Editing a minibinder for 5-formyltetrahydrofolate cyclo-ligase

The target is 5-formyltetrahydrofolate cyclo-ligase, an enzyme of folate metabolism, here from Gammaproteobacteria. The site is made mostly of loops, with a few helix and strand residues, and the binder is a 64-residue minibinder with two helices.

Target sequence: MDTRQALRNQMRQQRRQLSQLQQQQAADKAAQRLINYCHEQSIKSIALYLSFDGELSTKTAIQRLWQQHINVCVPVIHPFSKHHLVFIEYTPTSAMQLNKFGIEEPVLECHKIVPKNELDVIVTPLVAFDRQGNRLGMGGGFYDRLLASDDAPTAIGYAHDVQRLESLPVASWDMPLPCIITPSHTYRF

Starting binder: MEEEFEKASEKDREELHRLFDNFLEVMRKKGRNSPEAEKAWKEFKRRTKEIYKEVYGKEYNYFR

Modelled complex:
Amino acid sequence: MDTRQALRNQMRQQRRQLSQLQQQQAADKAAQRLINYCHEQSIKSIALYLSFDGELSTKTAIQRLWQQHINVCVPVIHPFSKHHLVFIEYTPTSAMQLNKFGIEEPVLECHKIVPKNELDVIVTPLVAFDRQGNRLGMGGGFYDRLLASDDAPTAIGYAHDVQRLESLPVASWDMPLPCIITPSHTYRF
Amino acid sequence: MEEEFEKASEKDREELHRLFDNFLEVMRKKGRNSPEAEKAWKEFKRRTKEIYKEVYGKEYNYFR
């Protein structure tokens, strides 16, 4: 088992140990930091993943973004390429369905698909990051490919406090992010 | 999504990939509400439904 996968397993286990109350408190604190970030950066359009598997919940953040009249999009995997993301506008009235894997996602409609050059910021999930701003991603390469493109929007991380490590081994490093929000702090690098 | 068209030929999957990417490019260049983007989307949707029905004998219901 390589170092990257061992760290992913360890961090997922630590993340899963948070109680429902701890998850909600973390979600509330991080959502406020994200709203502050959006005001500071004049964000009008933002993409956020729909959290699962103990990830820092994005539900509170999305609700507050809607209240601020900020356009929210969610990523889904490209229908015919397992390595790319497309973004679908997500509103309180969006029609939802289960995909083939049982995961809820917005129904794919022409007027709901948003090109990435209309997004001001993408909230990127991550497994771990360190005090120098190095990070370990999810392993699928979706966000790394997205962020490598010429027209990539600004990306920020969104993570639990426990996902911050003293240092990440060099073999574990993925593409860095300029900003990572946790419940306790907004880290800029 | 790759599994939904697993039994389709490689040629058909490549066609659908090209049609969807063409739609994304048109949307980026002309705007997502443009007549050009709508036309590209309709062609992608039409071919997706045809290929799925041809391969599996049933309607593809991902699009609403």

At the start, the binder's first helix lies against target H78, P79, F80, V86, C110, I113 and P115. Its second helix meets target F80, L108 to C110 and I113, while its loops reach outlying target residues such as E89, K100 and E105.

All structures and outcomes here are computed predictions, not measurements. Each variant is made from the best design so far, called the template, and compared with it. Edits always name binder residues.

Compare E2L+M27I with the starting template: which is expected to bind more tightly?

Prediction: The variant, which becomes the template. In the binder's opening loop, E2 only grazes target P79 and K82, whereas L2 rests against target F80 and K82 and forms a backbone-to-backbone hydrogen bond with P79. In the first helix, I27 keeps methionine's contacts with target I113 and P115. The visible change is at position 2, but neither edit is tested alone.

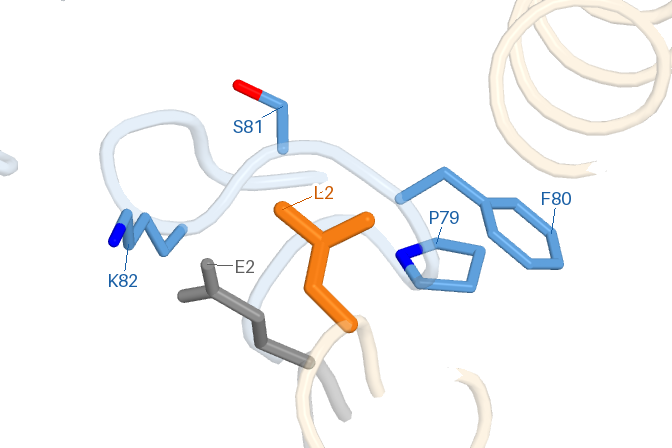
E2L beside target P79, F80, S81 and K82, with the old side chain gray, the new one orange and target residues blue. Each close-up shows one of several predicted models, with close polar atoms joined by dashes; some don't hold up in repeat predictions, and the text doesn't count them.

Is L16K bad news for predicted binding?

Prediction: Yes, it is far worse. Both leucine and lysine at this first-helix position touch target F80. The likely cost is placing a charge where a nonpolar side chain meets an aromatic ring. The template keeps L16.

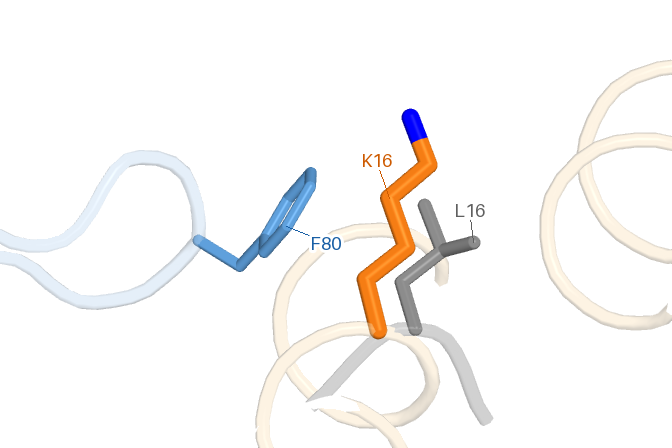
L16K beside target F80.

Is L2V+Y62I a favorable change for modelled binding?

Prediction: It is neutral, and the template stays. V2 touches target P79 and F80 but lacks the backbone hydrogen bond. In the binder's tail, Y62 contacts target Q97 and L108 and hydrogen-bonds to E105, while I62 only brushes target V107. These hydrogen bonds near the binder's ends appear dispensable.

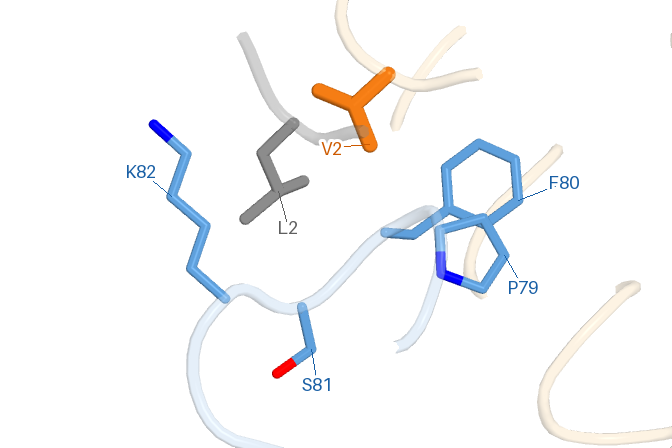
L2V beside target P79, F80, S81 and K82.

Is F23E+R32Y predicted to strengthen or weaken binding?

Prediction: To weaken it greatly, so both edits are dropped. F23, in the first helix, lies against target C110 and I113. R32, in the loop between the helices, forms salt bridges with target E89 and E118, hydrogen-bonds to the H111 backbone and touches V114. The variant cannot be placed reliably, so its contacts are unknown. Putting a charge on a nonpolar patch and removing the salt bridges are both plausible causes.

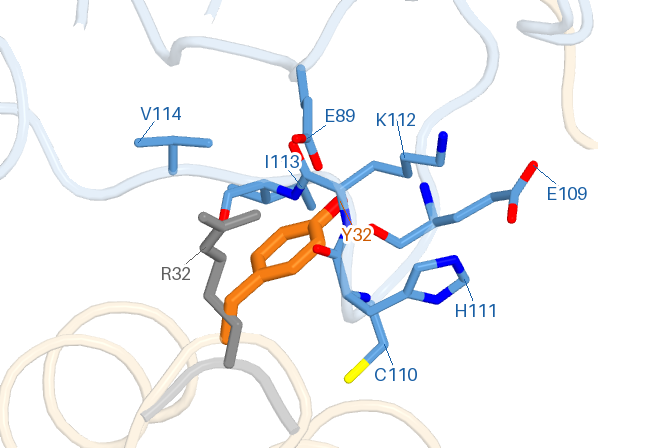
R32Y, with the variant laid onto the template's pose, near target E89, H111 and V114.

What is the computed verdict on D21A+R32Y: tighter, looser or the same?

Prediction: Much looser, and the template stands. Again no dependable pose emerges. Alanine cannot make the hydrogen bond from first-helix D21 to target H78, and tyrosine lacks the positive charge that suits target E89 and E118. R32Y is common to this variant and the previous one, which makes it a suspect without isolating it.

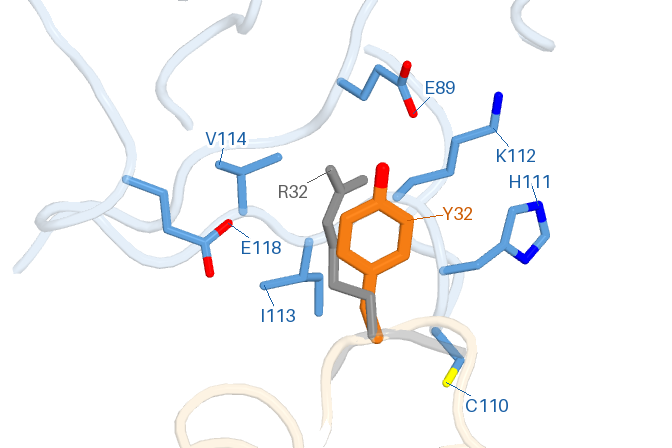
R32Y near target E89, H111, V114 and E118.

Is predicted binding better after H17K+I27V, or not?

Prediction: Not better, but about unchanged, and the pair is set aside. In the first helix, H17 touches target F80 and S81, and K17 keeps only F80. The smaller V27 holds target P115 but loses I113. Binder F20 gains contact with target F80 and L108, which may offset those losses.

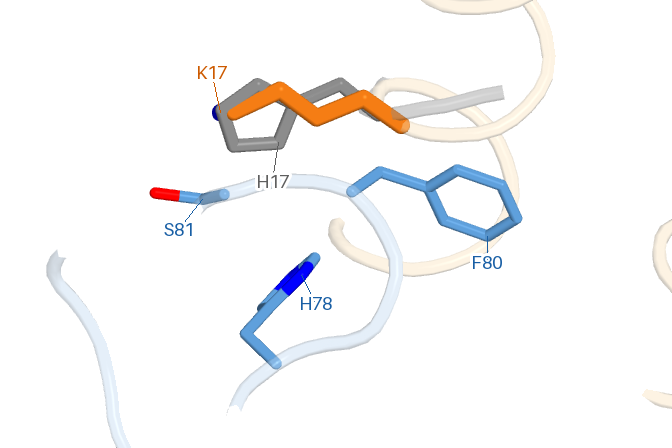
H17K beside target H78, F80 and S81.

Which is expected to bind more tightly, E3F+I27A or the template?

Prediction: Neither; they look equivalent, so the template remains. In the opening loop, E3 forms a salt bridge with target K100, while F3 instead lies against target P79, F80 and L108. A27 loses target I113 and scarcely reaches P115. The new nonpolar contacts may balance the losses, or both edits may matter little.

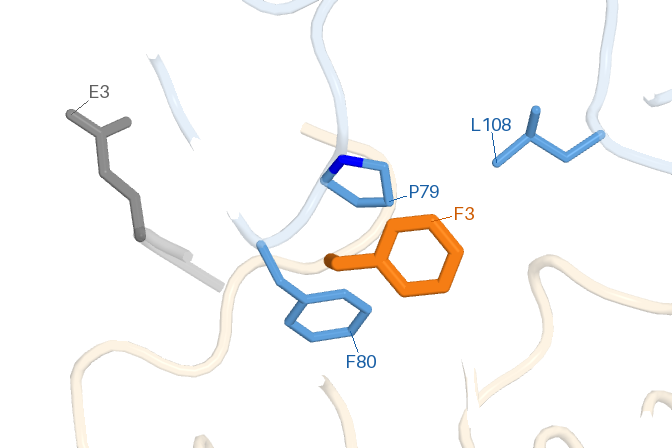
E3F, with the old binder laid onto the new pose, beside target P79, F80 and L108.

Does F20Y spell trouble for modelled binding?

Prediction: Yes, it is far worse, and F20 stays. This first-helix phenylalanine nestles among target H78, P79, V86 and I113. Tyrosine keeps H78 and V86 but trades P79 and I113 for F80, and binder D21 loses its hydrogen bond to target H78. The only addition is a hydroxyl, so this largely nonpolar spot probably lacks either the room or a partner for it.

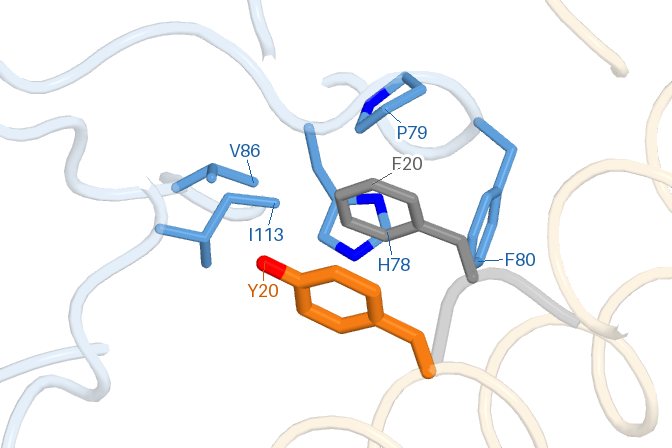
F20Y among target H78, P79, F80, V86 and I113.

Would L24H be favorable for predicted binding?

Prediction: No, it is unfavorable and is not kept. L24, one helical turn from binder F20, lightly touches target H78, V86 and I113. Histidine settles against V86, but binder F20 loses target P79 and I113, and binder D21 loses its bond to target H78. The polar ring seems to disturb its neighbors' fit.

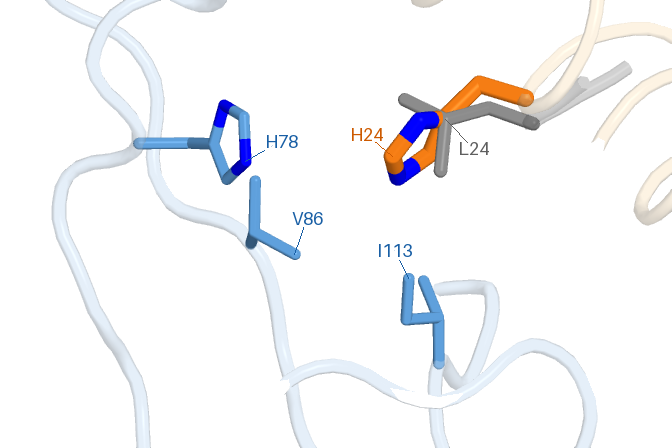
L24H beside target H78, V86 and I113.

Should F20Y+E38M be expected to strengthen or weaken binding?

Prediction: To weaken it sharply, leaving the template as it is. E38, in the second helix, only skims target C110, while F20 has the contacts just described. The variant's pose is too uncertain to interpret. F20Y alone is damaging enough to account for the result, and E38M does not rescue it.

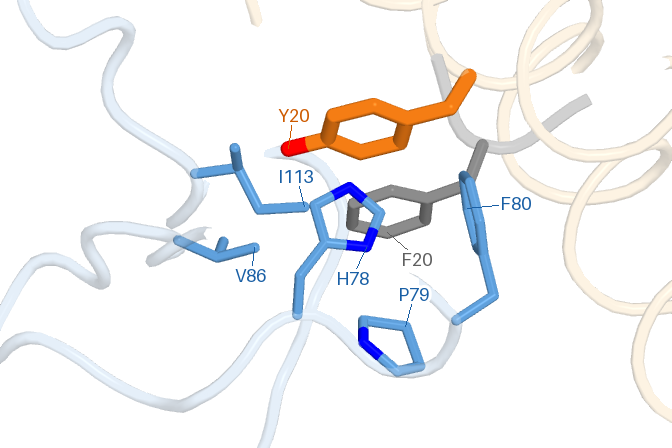
F20Y near target H78, P79, F80, V86 and I113.

Is modelled binding tighter, looser or the same with V55L?

Prediction: Tighter, and V55L joins the template. Neither valine nor leucine at this second-helix position stays in contact with the target. Elsewhere, the backbones of binder R32 and R64 gain hydrogen bonds to target H111 and L108 respectively, while binder R28 leaves target N117. Leucine generally suits a helix better than valine does, so the benefit may come through the binder's own structure.

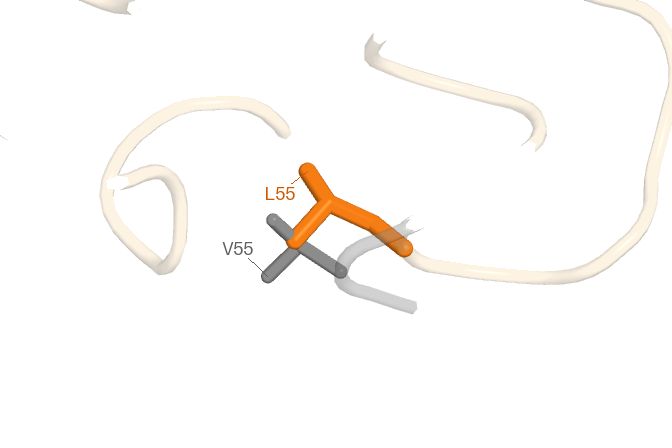
V55L, with no target residue close enough to draw.

Does E6P+N33F improve predicted binding, or not?

Prediction: No, it is worse, and neither edit is kept. Position 6, in the opening loop, has no lasting target contact before or after. Between the helices, N33 hydrogen-bonds to target H111, whereas F33 only leans on it. Binder L2 also loses its backbone bond to target P79, and binder F20 loses target P79 and I113. The missing polar group or proline's constraint on the backbone could be responsible.

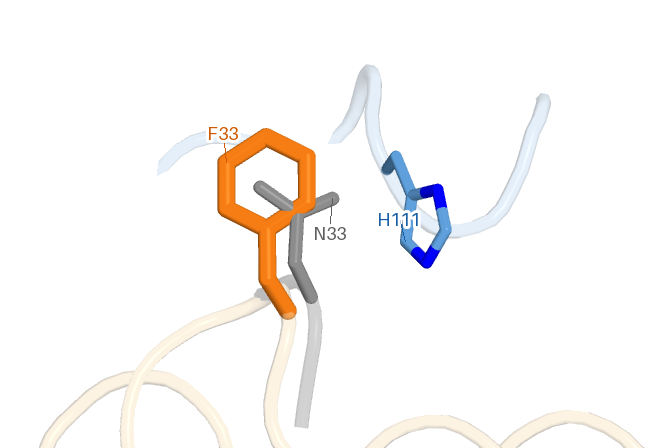
N33F beside target H111.

Set E3H+I27K against the template: which is predicted to hold the target more tightly?

Prediction: Neither, so the template is unchanged. H3, like E3 in this template, hardly meets target K100. K27 keeps contact with target I113 and P115 and hydrogen-bonds to the backbones of C110 and I113, although hydrogen bonds from binder N33 and the R32 backbone to target H111 disappear. Lysine may be tolerated because its hydrocarbon stem supplies contact while its charged tip finds partners.

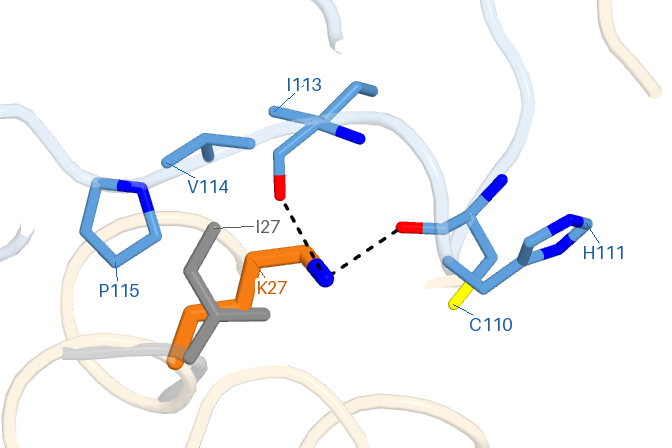
I27K beside target C110, H111, I113, V114 and P115.

Is A37M bad news for computed binding?

Prediction: Yes, it is worse, and A37 stays. This second-helix alanine just reaches target C110. Methionine makes fuller contact there, but binder W41 loses target L108 and the binder R32 backbone loses its bond to target H111. The added bulk probably displaces more useful interactions.

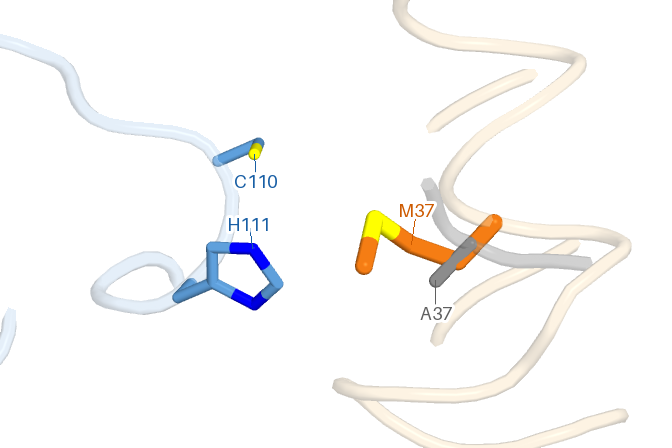
A37M beside target C110 and H111.

Does H17N+F20I count as favorable for predicted binding?

Prediction: No, it is unfavorable and is discarded. In this template H17 touches target F80 and hydrogen-bonds to its backbone, while N17 bonds to target S81 instead. I20 gives up phenylalanine's contacts and merely grazes target S81 and H84, and binder D21 loses its bond to target H78. Isoleucine probably cannot replace the broad, flat ring, though H17N may share the blame.

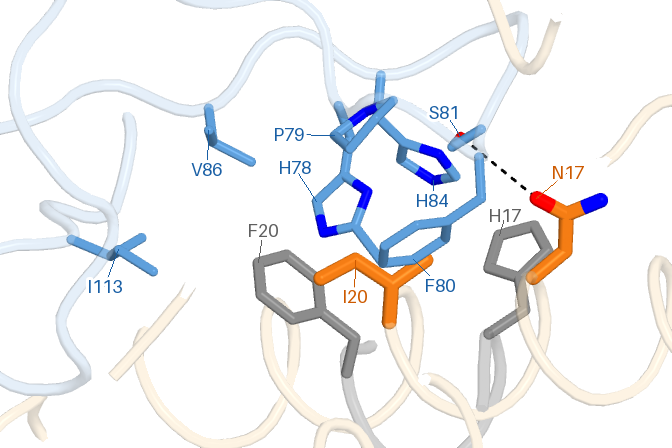
F20I and H17N near target H78, P79, F80, S81, H84, V86 and I113.

Is M1L+F63L predicted to make binding stronger or weaker?

Prediction: Neither; it stays about the same, and the template is retained. M1 touches target F80, whereas L1 lies against target V76, P79, E105 and L108, with its backbone hydrogen-bonded to E105. Binder L2 meanwhile loses its backbone bond to target P79. In the tail, both F63 and L63 contact target L108. The opening loop seems to have several comparable resting places.

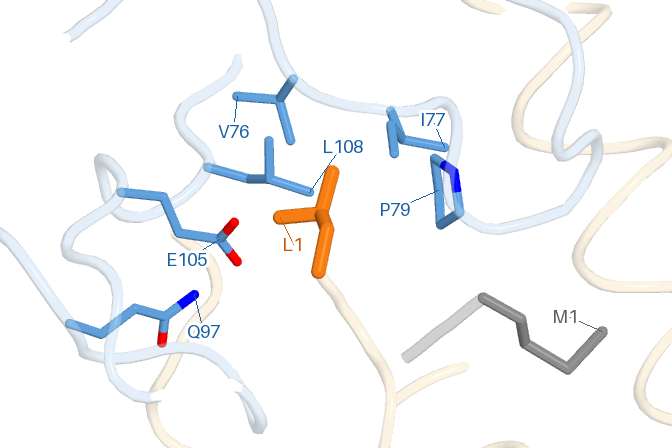
M1L, with the old binder laid onto the new pose, near target V76, P79, E105 and L108.

What is the modelled verdict on F63V: tighter, looser or the same?

Prediction: The same, so F63 stays. The smaller valine scarcely reaches target L108, and neighboring binder Y62 loses its hydrogen bonds to target Q97 and E105. As with L2V+Y62I, this suggests that the tail's aromatic side chains contribute little.

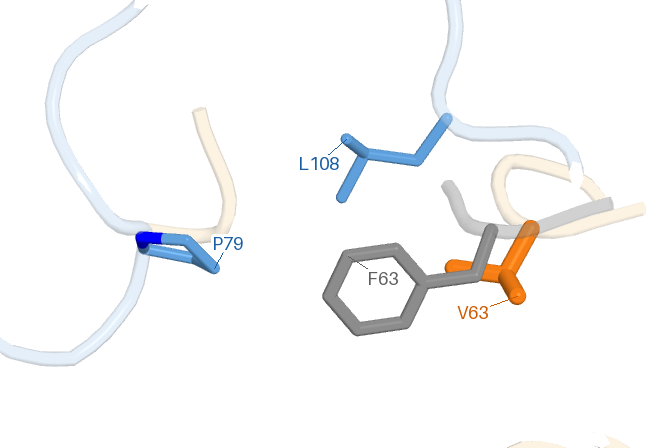
F63V beside target P79 and L108.

Is binding expected to be better after E6K+H17K, or not?

Prediction: Better, yes, and both edits enter the template. K6, like E6, makes no persistent target contact. K17 still lies against target F80 but lacks histidine's hydrogen bond to its backbone, so the contacts do not explain the gain. The added positive charge may help, but neither edit is isolated, and H17K is neutral when paired with I27V on an earlier template.

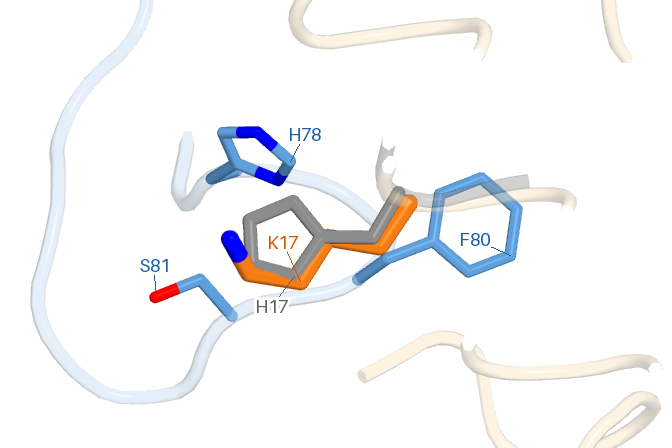
H17K near target H78, F80 and S81.

The best design overall carries E2L+E6K+H17K+M27I+V55L. It is predicted to bind far better than the starting binder, and its interface is modelled with confidence.

Final binder: MLEEFKKASEKDREELKRLFDNFLEVIRKKGRNSPEAEKAWKEFKRRTKEIYKELYGKEYNYFR

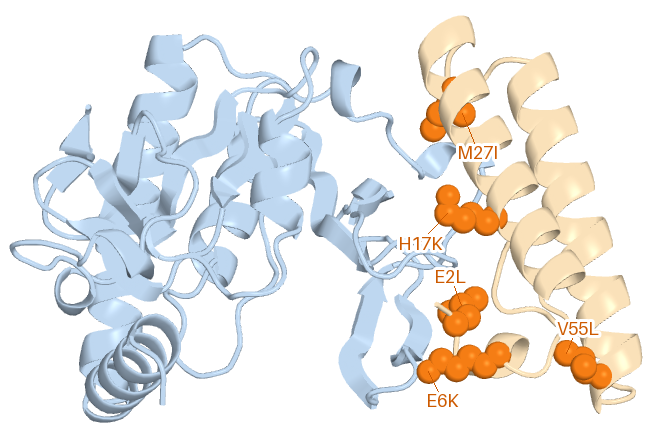
The whole final complex, with the target pale blue, the binder pale orange and side chains that differ from the start as orange spheres.

The predictions favor a nonpolar face on the binder's first helix. The clearest evidence is for phenylalanine at 20 against target H78, P79 and V86, leucine at 16 against target F80, and leucine at 24 against target V86. Paired edits also support keeping binder F23 against target C110 and I113, binder D21 bonded to target H78, and the positive binder R32 beside target E89 and E118. Binder W41 and F44 add aromatic contacts from the second helix, although no variant tests them.

The predictions also favor a small side chain at binder position 37, leucine at 55, and lysines at 6 and 17 taken together. Binder positions 1 to 3, 27, 62 and 63 tolerate the substitutions tried, mostly in pairs. The changes to avoid are lysine at 16, tyrosine or probably isoleucine at 20, histidine at 24, added bulk at 37, the E6P+N33F pair, and probably loss of the charge at 32.